# Design review: a minibinder for a bacterial nucleotidyl transferase domain-containing protein

The surface covered by this binder had an acidic helix at one side, a stretch of phenylalanine, proline and glycine in the middle, and exposed arginines at the other side. It belonged to a bacterial nucleotidyl transferase domain-containing protein. The structures and outcomes described here were all computed, and no binding was measured.

Target sequence: MKALVFAAGLGTRLRPLTDSIPKALVSVGGVPMLERVILKLKACGIDAFVVNTCHFAVKIEEFLASRQDFGVHIDLSFEPGGPYETGGGIKFARRLLGDDRFLAHNVDMLGGSDLAPLFSADDPSSLATLLVTDAEAGRYLLFDDDMCLAGWTDVRTGEVRSPYPDFDAASCRRLAFCGIHIISPEVFPLMEAWPRKFSITDFYLSVAARYRIRAAYVPGLKIVDIGSPETLARAGRMLAAGEI

Starting design, a 71-residue minibinder: MTEEEIVKRMRRIFGNFPPDFDKEEVLAFVREVFDGMKDEDGEPLFDAEAELEYDDDDGPYWHITLKLKED

Modelled complex:
């Protein structure tokens, strides 16, 4: 199984820290996030990686080379005119990802080191399996009684999105997406009509009425994003306390 | 850094260029990424060239070549 690590992001919410480095190379506890994610997935038995890049492609390549690619195989997926977002990044990396199921991991997610629940929950007949938890969040995925994706909500605005007409969000389970998922290569023919730039969540919602997209639910999962100064500081405290 | 090492890095960095970009777009993106690699006079250290090539399994792609401008 190959892994795609999303490393093309500019990290604008972390400026001025990210004026000269990508979010992927921001350090927590003295260790760059890209290193943390690669080593985490290597410990799960992954030895072939795709890392997408954009404006900081040279810095990412220099970093990986300086670490001898952590003893794994790493291909880079440069996104000209990007970044292409998570859905566009997957689509564009198709030739590097090959014909098997692959893991996708956001670079800014710290923790969640035990991915055994995700691998165990992955059903080869599903289009994707999404790692989810019961943490408080501003945005949630909505799952039906079979733990299949049925919708999405932003609790700050009250916005609800679903492929189903007359969708009843209140009947669904609200779970926070951890930015870690296992994906069938069957997504690639379904993505052919999609533009260069799109979110994977928008794609999943568009096909969820026709294709099974399942939750791998882990209650109380210790995982945190580092995408803002507030969450970065919190991640550093949790790491120092041994909570992640 | 040797010319061979530069070529190897460039193939690694840009190897997933699809054929639906035209040559001048590809070269513009390559030059943007290497912005700041300049000589003492502020001139770029490298010339970039792009050639459309075919892989039997993956189909067409842009092959990028960098050349040092002066010895």
């Amino acid at each position: 199984m190959k892994a795609l690590v999303f490393a093309a992001g500019l990290g604008t919410r972390l400026r001025p820290l990210t004026d000269s480095i990508p979010k992927a190379l921001v350090s927590v506890g003295g260790v760059p996030m890209l290193e943390r994610v690669i080593l985490k997935l290597k410990a799960c038995g992954i030895d072939a990686f795709v890392v997408n890049t954009c404006h900081f492609a040279v810095k990412i390549e220099e970093f990986l080379a300086s670490r001898q690619d952590f003893g794994v195989h790493i291909d880079l997926s440069f996104e000209p005119g990007g970044p292409y977002e998570t859905g566009g990044g997957i689509k564009f990396a198709r030739r590097l990802l090959g014909d098997d199921r692959f893991l996708a991991h956001n670079v800014d997610m710290l923790g969640g080191s035990d991915l055994a629940p995700l691998f165990s929950a992955d059903d080869p007949s599903s289009l994707a399996t999404l790692l989810v938890t019961d943490a408080e969040a501003g945005r949630y995925l909505l799952f039906d009684d079979d733990m299949c994706l049925a919708g999405w909500t932003d609790v700050r605005t009250g916005e609800v999105r679903s492929p189903y007409p007359d969708f009843d969000a209140a009947s669904c389970r609200r779970l926070a997406f951890c930015g870690i998922h296992i994906i069938s290569p069957e997504v690639f023919p379904l993505m052919e009509a999609w533009p260069r730039k799109f979110s994977i969540t928008d794609f999943y919602l568009s096909v969820a009425a026709r294709y099974r997209i399942r939750a791998a639910y882990v209650p109380g999962l210790k995982i945190v994003d580092i995408g803002s100064p507030e969450t970065l500081a919190r991640a550093g405290r949790m790491l120092a306390a041994g909570e992640i | 850094m040797t010319e061979e090492e530069i070529v190897k890095r460039m193939r690694r960095i840009f190897g997933n260029f699809p054929p639906d970009f035209d040559k001048e777009e590809v070269l513009a993106f390559v030059r943007e990424v290497f912005d700041g690699m300049k000589d003492e006079d502020g001139e770029p250290l490298f010339d970039a060239e792009a050639e459309l090539e075919y892989d039997d399994d993956d189909g067409p792609y842009w092959h990028i070549t960098l050349k040092l401008k002066e010895d």

In the starting model, R9 and R12 on the binder's first helix faced the target's acidic E61, E62 and D69. Hydrophobic side chains from both binder helices and the loop between them covered target V58, F78, P80 and F92. Binder D20 and D58 met target R196 and R95, respectively. Each variant was made from the best design so far, and all mutations were in the binder.

## Variant 1: M37Y+F46Y

Loop residue M37 and first-strand residue F46 both became tyrosine. Neither had been in steady contact with the target. With this pair, predicted binding rose, and both mutations were carried forward.

Y37 grazed target V58 and E62, while Y46 made no lasting contact. The binder's first helix also gained packing against target A57, E61 and E62. A closer fit along the acidic helix may explain the gain, but neither tyrosine was tested alone.

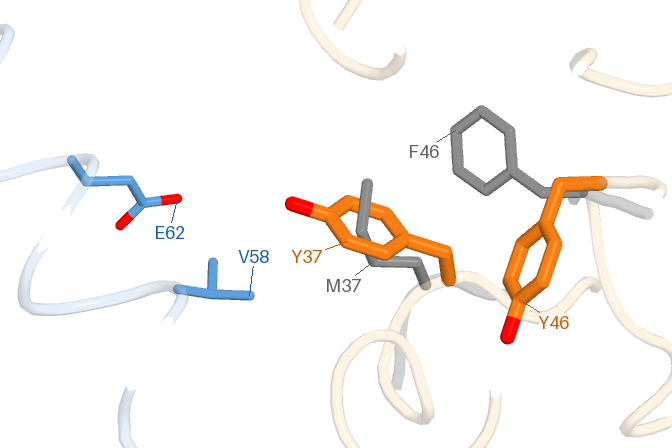
M37Y+F46Y with target V58 and E62, showing old side chains in gray, new ones in orange and target residues in blue. Throughout, dashed lines are the polar contacts of just the one model drawn; the discussion ignores those that don't recur across predictions.

## Variant 2: F17V

F17, a loop residue resting on target F78 and P80, was reduced to valine. Relative to the best design so far, the mutation made little difference to the predicted association, and F17 was kept.

Valine reached the same target residues, and new contacts appeared elsewhere, including a hydrogen bond from binder E32 to target H55. A smaller hydrophobic side chain seemed sufficient here.

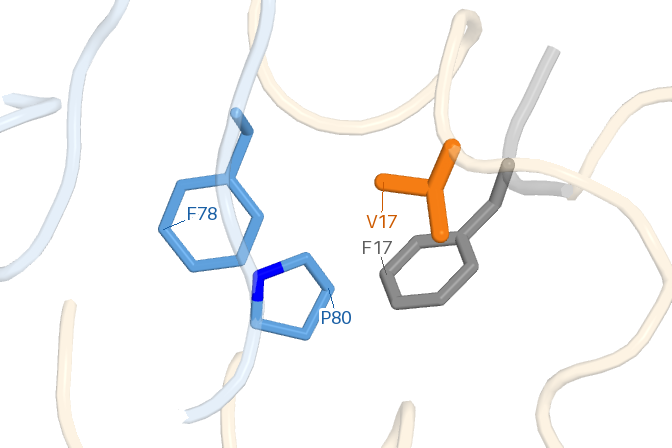
F17V with target F78 and P80.

## Variant 3: R9A+I13V

Two side chains on the first helix were shortened. R9 had formed salt bridges with target E61 and E62, and I13 had lain against A57, V58, E61 and F78. With R9A+I13V in place, the binder was predicted to underperform the best design so far, and the pair was dropped.

A9 still touched target E61 but could not pair with its charge, and V13 no longer reached V58. Either loss could have weakened the interface.

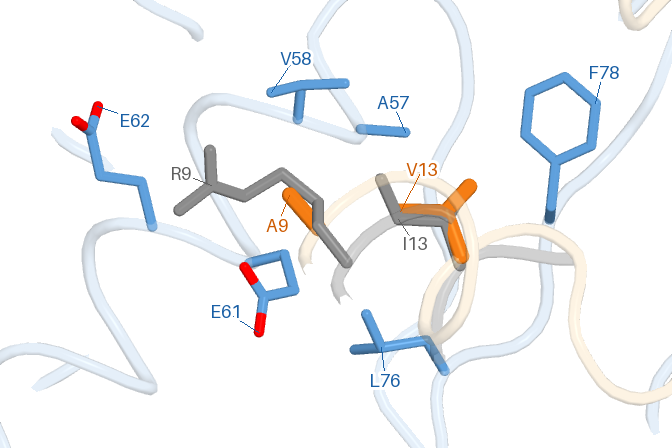
R9A+I13V with target A57, V58, E61, E62, L76 and F78.

## Variant 4: D20P

Proline replaced loop residue D20, the salt-bridge partner of target R196. Once it was in the sequence, expected affinity was lower, so D20 stayed.

P20 only brushed the arginine. The lost charge pair was the likeliest cause, although proline also restricts the backbone and may have suited the loop poorly.

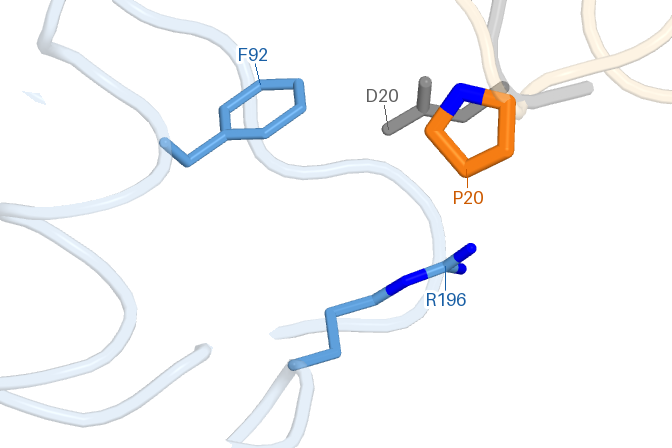
D20P with target F92 and R196.

## Variant 5: D58W

D58, on the second strand, lay against target R95 and was exchanged for tryptophan. This binder was predicted to bind about as strongly as the best design so far and was not adopted.

W58 also lay against R95. Aromatic rings and carboxylates can both associate favorably with arginine, which may explain the even trade.

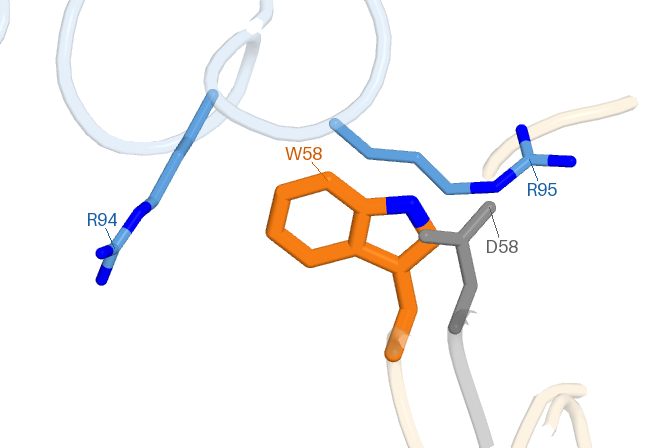
D58W with target R94 and R95.

## Variant 6: P19Q+D58Q

Glutamine replaced both P19, a loop residue with no stable target contact, and D58, the neighbor of target R95. Given these mutations, modelled binding dropped, and neither was kept.

Q19 found no partner, and Q58 was left in only marginal contact with R95. The cost could have come from that looser contact or from a more flexible loop once its proline was gone.

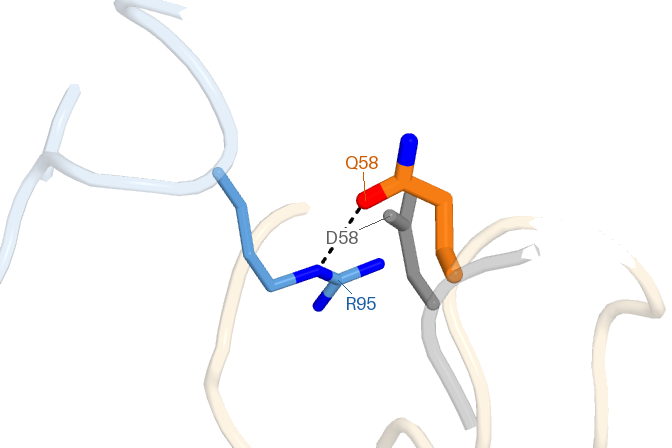
The D58Q mutation with target R95.

## Variant 7: F21K

Loop residue F21, which sat against target P80 and R196, became lysine. Compared with the best design so far, this greatly weakened the predicted association, and F21 was retained.

The binder could no longer be placed reliably, so no new contacts could be read. Lysine plausibly removed a flat hydrophobic partner for target P80 while bringing a positive charge close to R196.

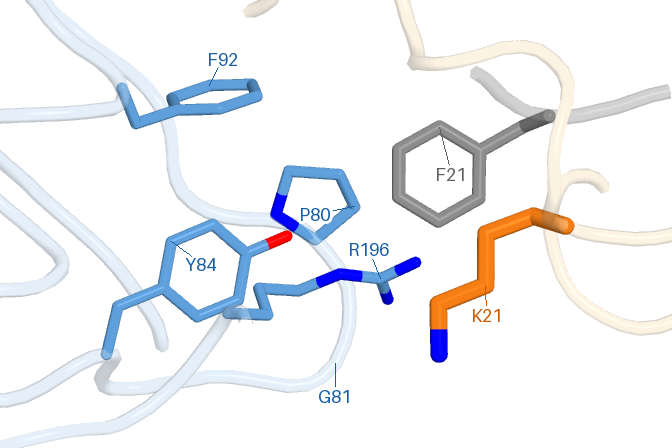
F21K with target P80, G81, Y84, F92 and R196.

## Variant 8: R12M

Methionine replaced R12 on the first helix. The arginine had formed salt bridges with target E61 and D69, hydrogen-bonded to the backbone of I74 and leaned on L76. With R12M in place, the binder appeared in the model to fall short of the best design so far, and it was set aside.

M12 lay against target A57, V58 and E61, and the binder shifted. Binder K8 paired with target D69, and binder R11 with E61 and D69, while binder R9 and I13 lost some packing. The substitute salt bridges apparently could not make up for the arginine's network.

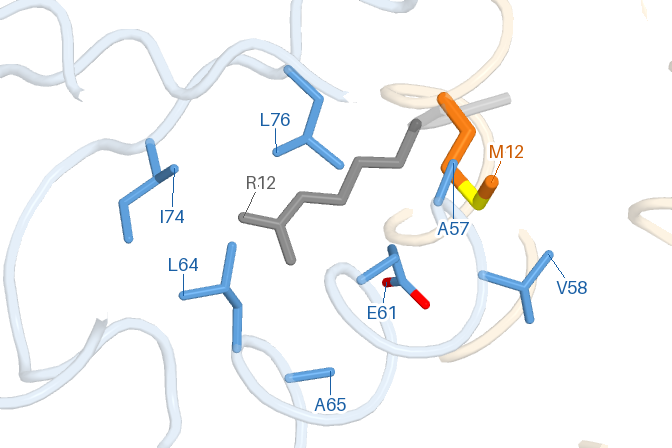
R12M with target A57, V58, E61, I74 and L76 among the residues drawn.

## Variant 9: R12N

The same arginine, with its links to target E61, D69, I74 and L76, was changed to asparagine. Once R12N was present, computed affinity was far lower, and R12 again stayed.

No trustworthy placement of the binder emerged. Asparagine can donate hydrogen bonds but is short and neutral, whereas methionine offers length without charge. Together, the two results suggested that this position needed both reach and a charged, hydrogen-bonding tip.

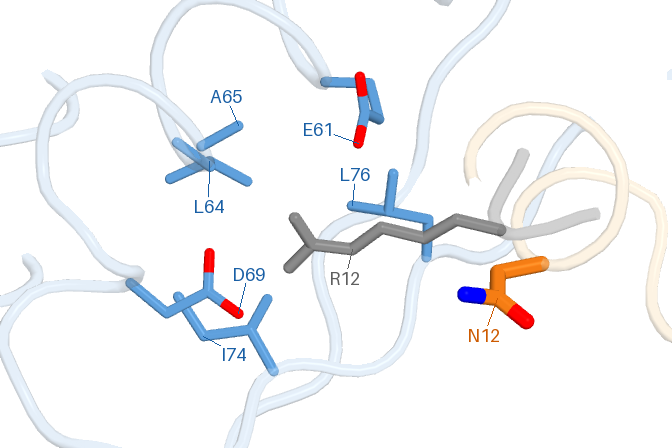
R12N with target E61, L64, A65, D69, I74 and L76.

## Variant 10: N16F

Loop residue N16 became phenylalanine. It had touched target F92 and hydrogen-bonded to its backbone in the starting model, but had no steady contact in the best design so far. This variant was predicted to bind much more strongly, and N16F was carried forward.

F16 settled against target F92 and R95. Binder R9 also gained contact with target V58, and binder P18 with target P80. The ring probably filled an underused patch, where a phenylalanine and an arginine both offered surfaces suited to an aromatic partner.

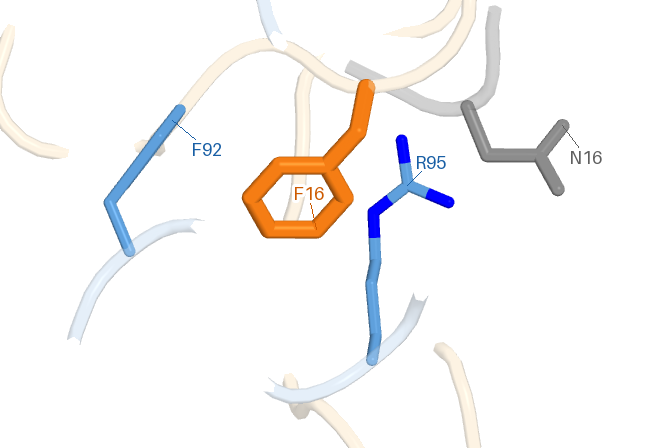
N16F with target F92 and R95.

## Variant 11: F29R

F29, on the second helix, covered target P80 and G81 and was changed to arginine. Predicted binding fell sharply, and the mutation was discarded.

R29 made no stable target contact, and binder I13 and V33 both came away from target F78. Proline and glycine offer no charge for arginine to pair with, and removing the ring seemed to loosen the surrounding hydrophobic cluster.

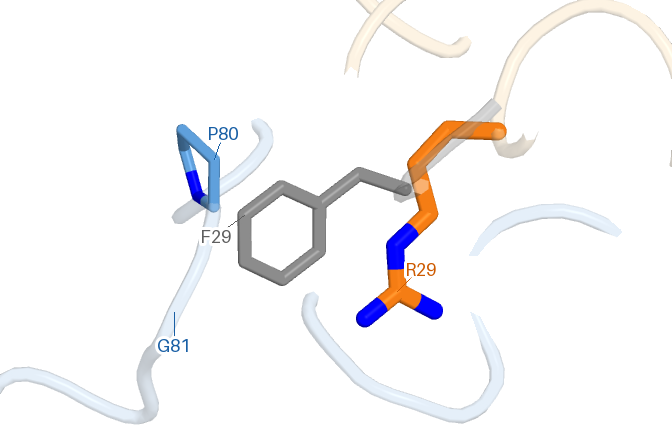
F29R with target P80 and G81.

## Variant 12: R9N+I13F

On the first helix, R9 became asparagine and I13 became phenylalanine. R9 had touched target V58 and paired with E61 and E62, while I13 had fitted among A57, V58, E61 and F78. Relative to the best design so far, the pair severely weakened the modelled association and was not kept.

The binder's position was too uncertain to assign contacts. Lost charge at position 9 and crowding at position 13 were both plausible. As in variant 3, their effects could not be separated.

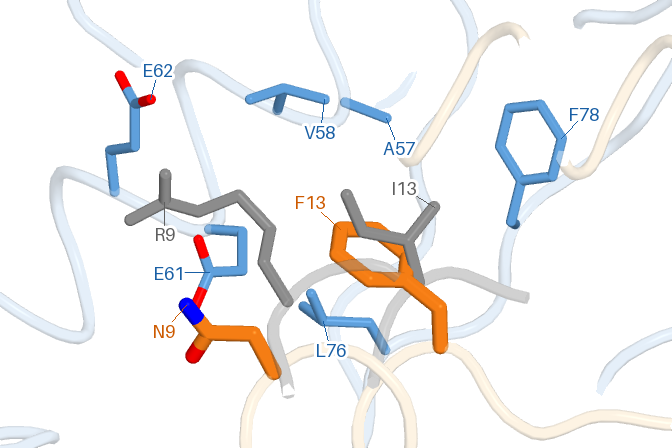
R9N+I13F with target A57, V58, E61, E62, L76 and F78.

## Variant 13: F16Y

F16, lying against target F92 and R95, gained a hydroxyl by becoming tyrosine. With F16Y in place, the binder was predicted to outbind the best design so far, and the mutation was carried forward.

Y16 kept the same packing partners, and binder D58 gained a salt bridge with target R95. No hydrogen bond from the hydroxyl to the target was seen, so the benefit may have been indirect, perhaps through the positioning of R95.

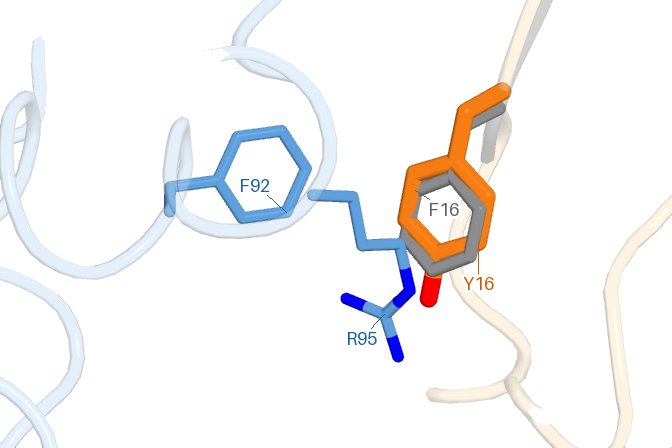
F16Y with target F92 and R95.

## Variant 14: V7R

V7, a first-helix residue without steady target contact, became arginine. With this mutation in the sequence, expected affinity was much lower, and V7 was kept.

R7 did not engage the target either, and the only contact lost was between binder R9 and target V58. The contacts did not explain so large a drop. One possibility was that valine supported the binder's own fold.

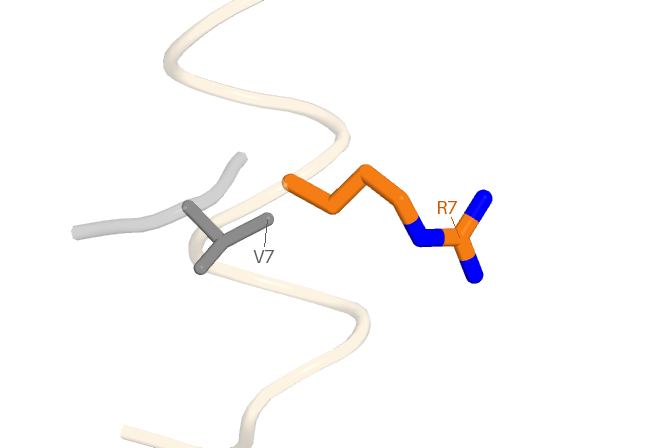
V7R, with no target residue near enough to be drawn.

## Variant 15: D57K+D58L

Two adjacent aspartates were replaced by lysine and leucine. Loop residue D57 had no regular target partner, while D58 held target R95 through packing, a salt bridge and a backbone hydrogen bond. This binder was computed to bind far more weakly than the best design so far, and both aspartates stayed.

K57 made no steady contact, and L58 kept the packing and backbone bond but lost the salt bridge. Elsewhere, binder Y16, P18 and F34 lost contact with target F92, P80 and V58, respectively. A more positive charge near R95 may have unsettled the interface. Leucine alone could not be blamed, particularly as uncharged tryptophan had been tolerated at position 58 in an earlier design.

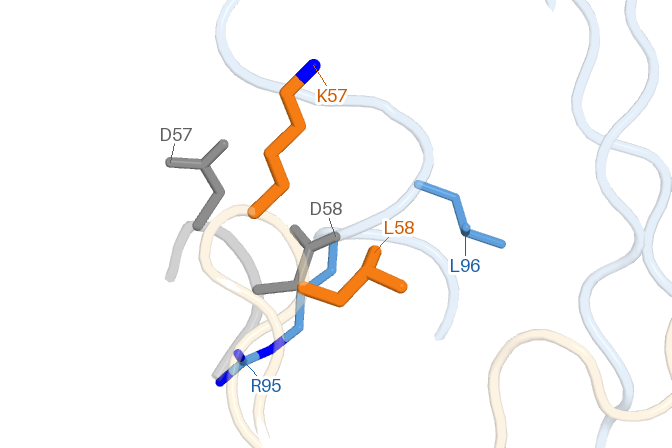
D57K+D58L with target R95 and L96, the old binder overlaid on the new pose.

## Variant 16: F17V

Valine was tried again at F17, which still rested on target F78 and P80 but now followed Y16. Predicted binding stayed about level, and F17 remained.

This time V17 had no persistent target contact, while binder F29 picked up target F78. That compensation may explain why the ring at position 17 again seemed dispensable.

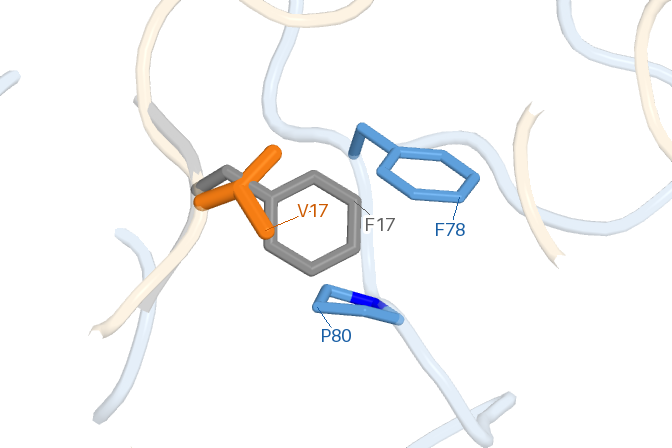
F17V beside target F78 and P80.

## Variant 17: F29R

Arginine again replaced F29 over target P80 and G81, now in the design carrying Y16. Against the best design so far, it greatly weakened the predicted association and was not adopted.

R29 reached target F78 but left the former contacts with P80 and G81 unfilled, and binder R9 and R12 lost some packing on the acidic helix. Both tests pointed to a need for nonpolar cover on this patch.

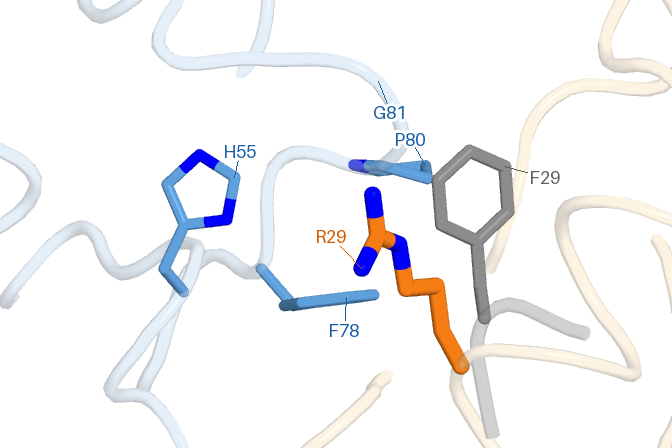
F29R with target H55, F78, P80 and G81.

## The final design

The best design overall was variant 13, carrying F46Y+M37Y+N16Y relative to the start. It was predicted to bind far more strongly than the starting design, and its interface was modelled with confidence. In that model, binder Y37 lay against target V58 and hydrogen-bonded to E62, and binder E32 hydrogen-bonded to target H55.

Final sequence: MTEEEIVKRMRRIFGYFPPDFDKEEVLAFVREVFDGYKDEDGEPLYDAEAELEYDDDDGPYWHITLKLKED

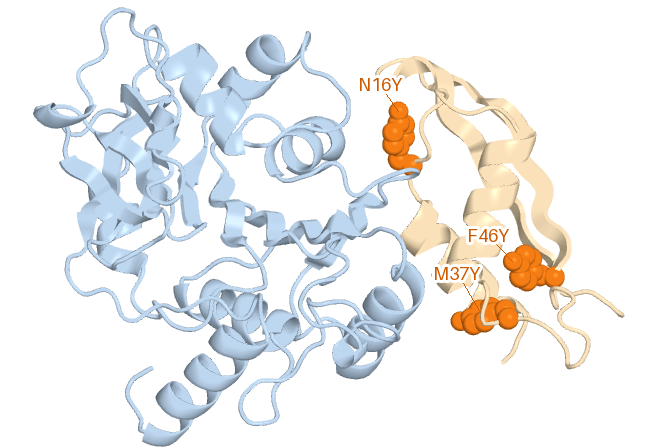
The whole final complex, with the target in pale blue, the binder in pale orange and side chains that differ from the start as orange spheres.

## What this target wants from a binder

At the target's acidic side, the predictions favored arginine at binder position 12, where neither methionine nor asparagine could substitute. They also favored keeping binder R9 and I13, although these were only changed together. The same caution applied to the gain from Y37 and Y46.

Over target P80 and G81, the predictions favored phenylalanine at binder positions 21 and 29, and positive side chains there were among the costliest changes. Position 17 accepted valine. Binder F14, V33 and F34 added hydrophobic contacts but were never varied.

At the basic side, the clearest predicted gain came from an aromatic ring at binder position 16, against target F92 and R95, with tyrosine ahead of phenylalanine. Aspartate was preferred to proline at position 20, opposite target R196, and position 58 accepted aspartate or, in an earlier design, tryptophan. The predictions argued against making positions 57 and 58 jointly more positive, and against arginine at position 7, even though that residue lay outside the interface.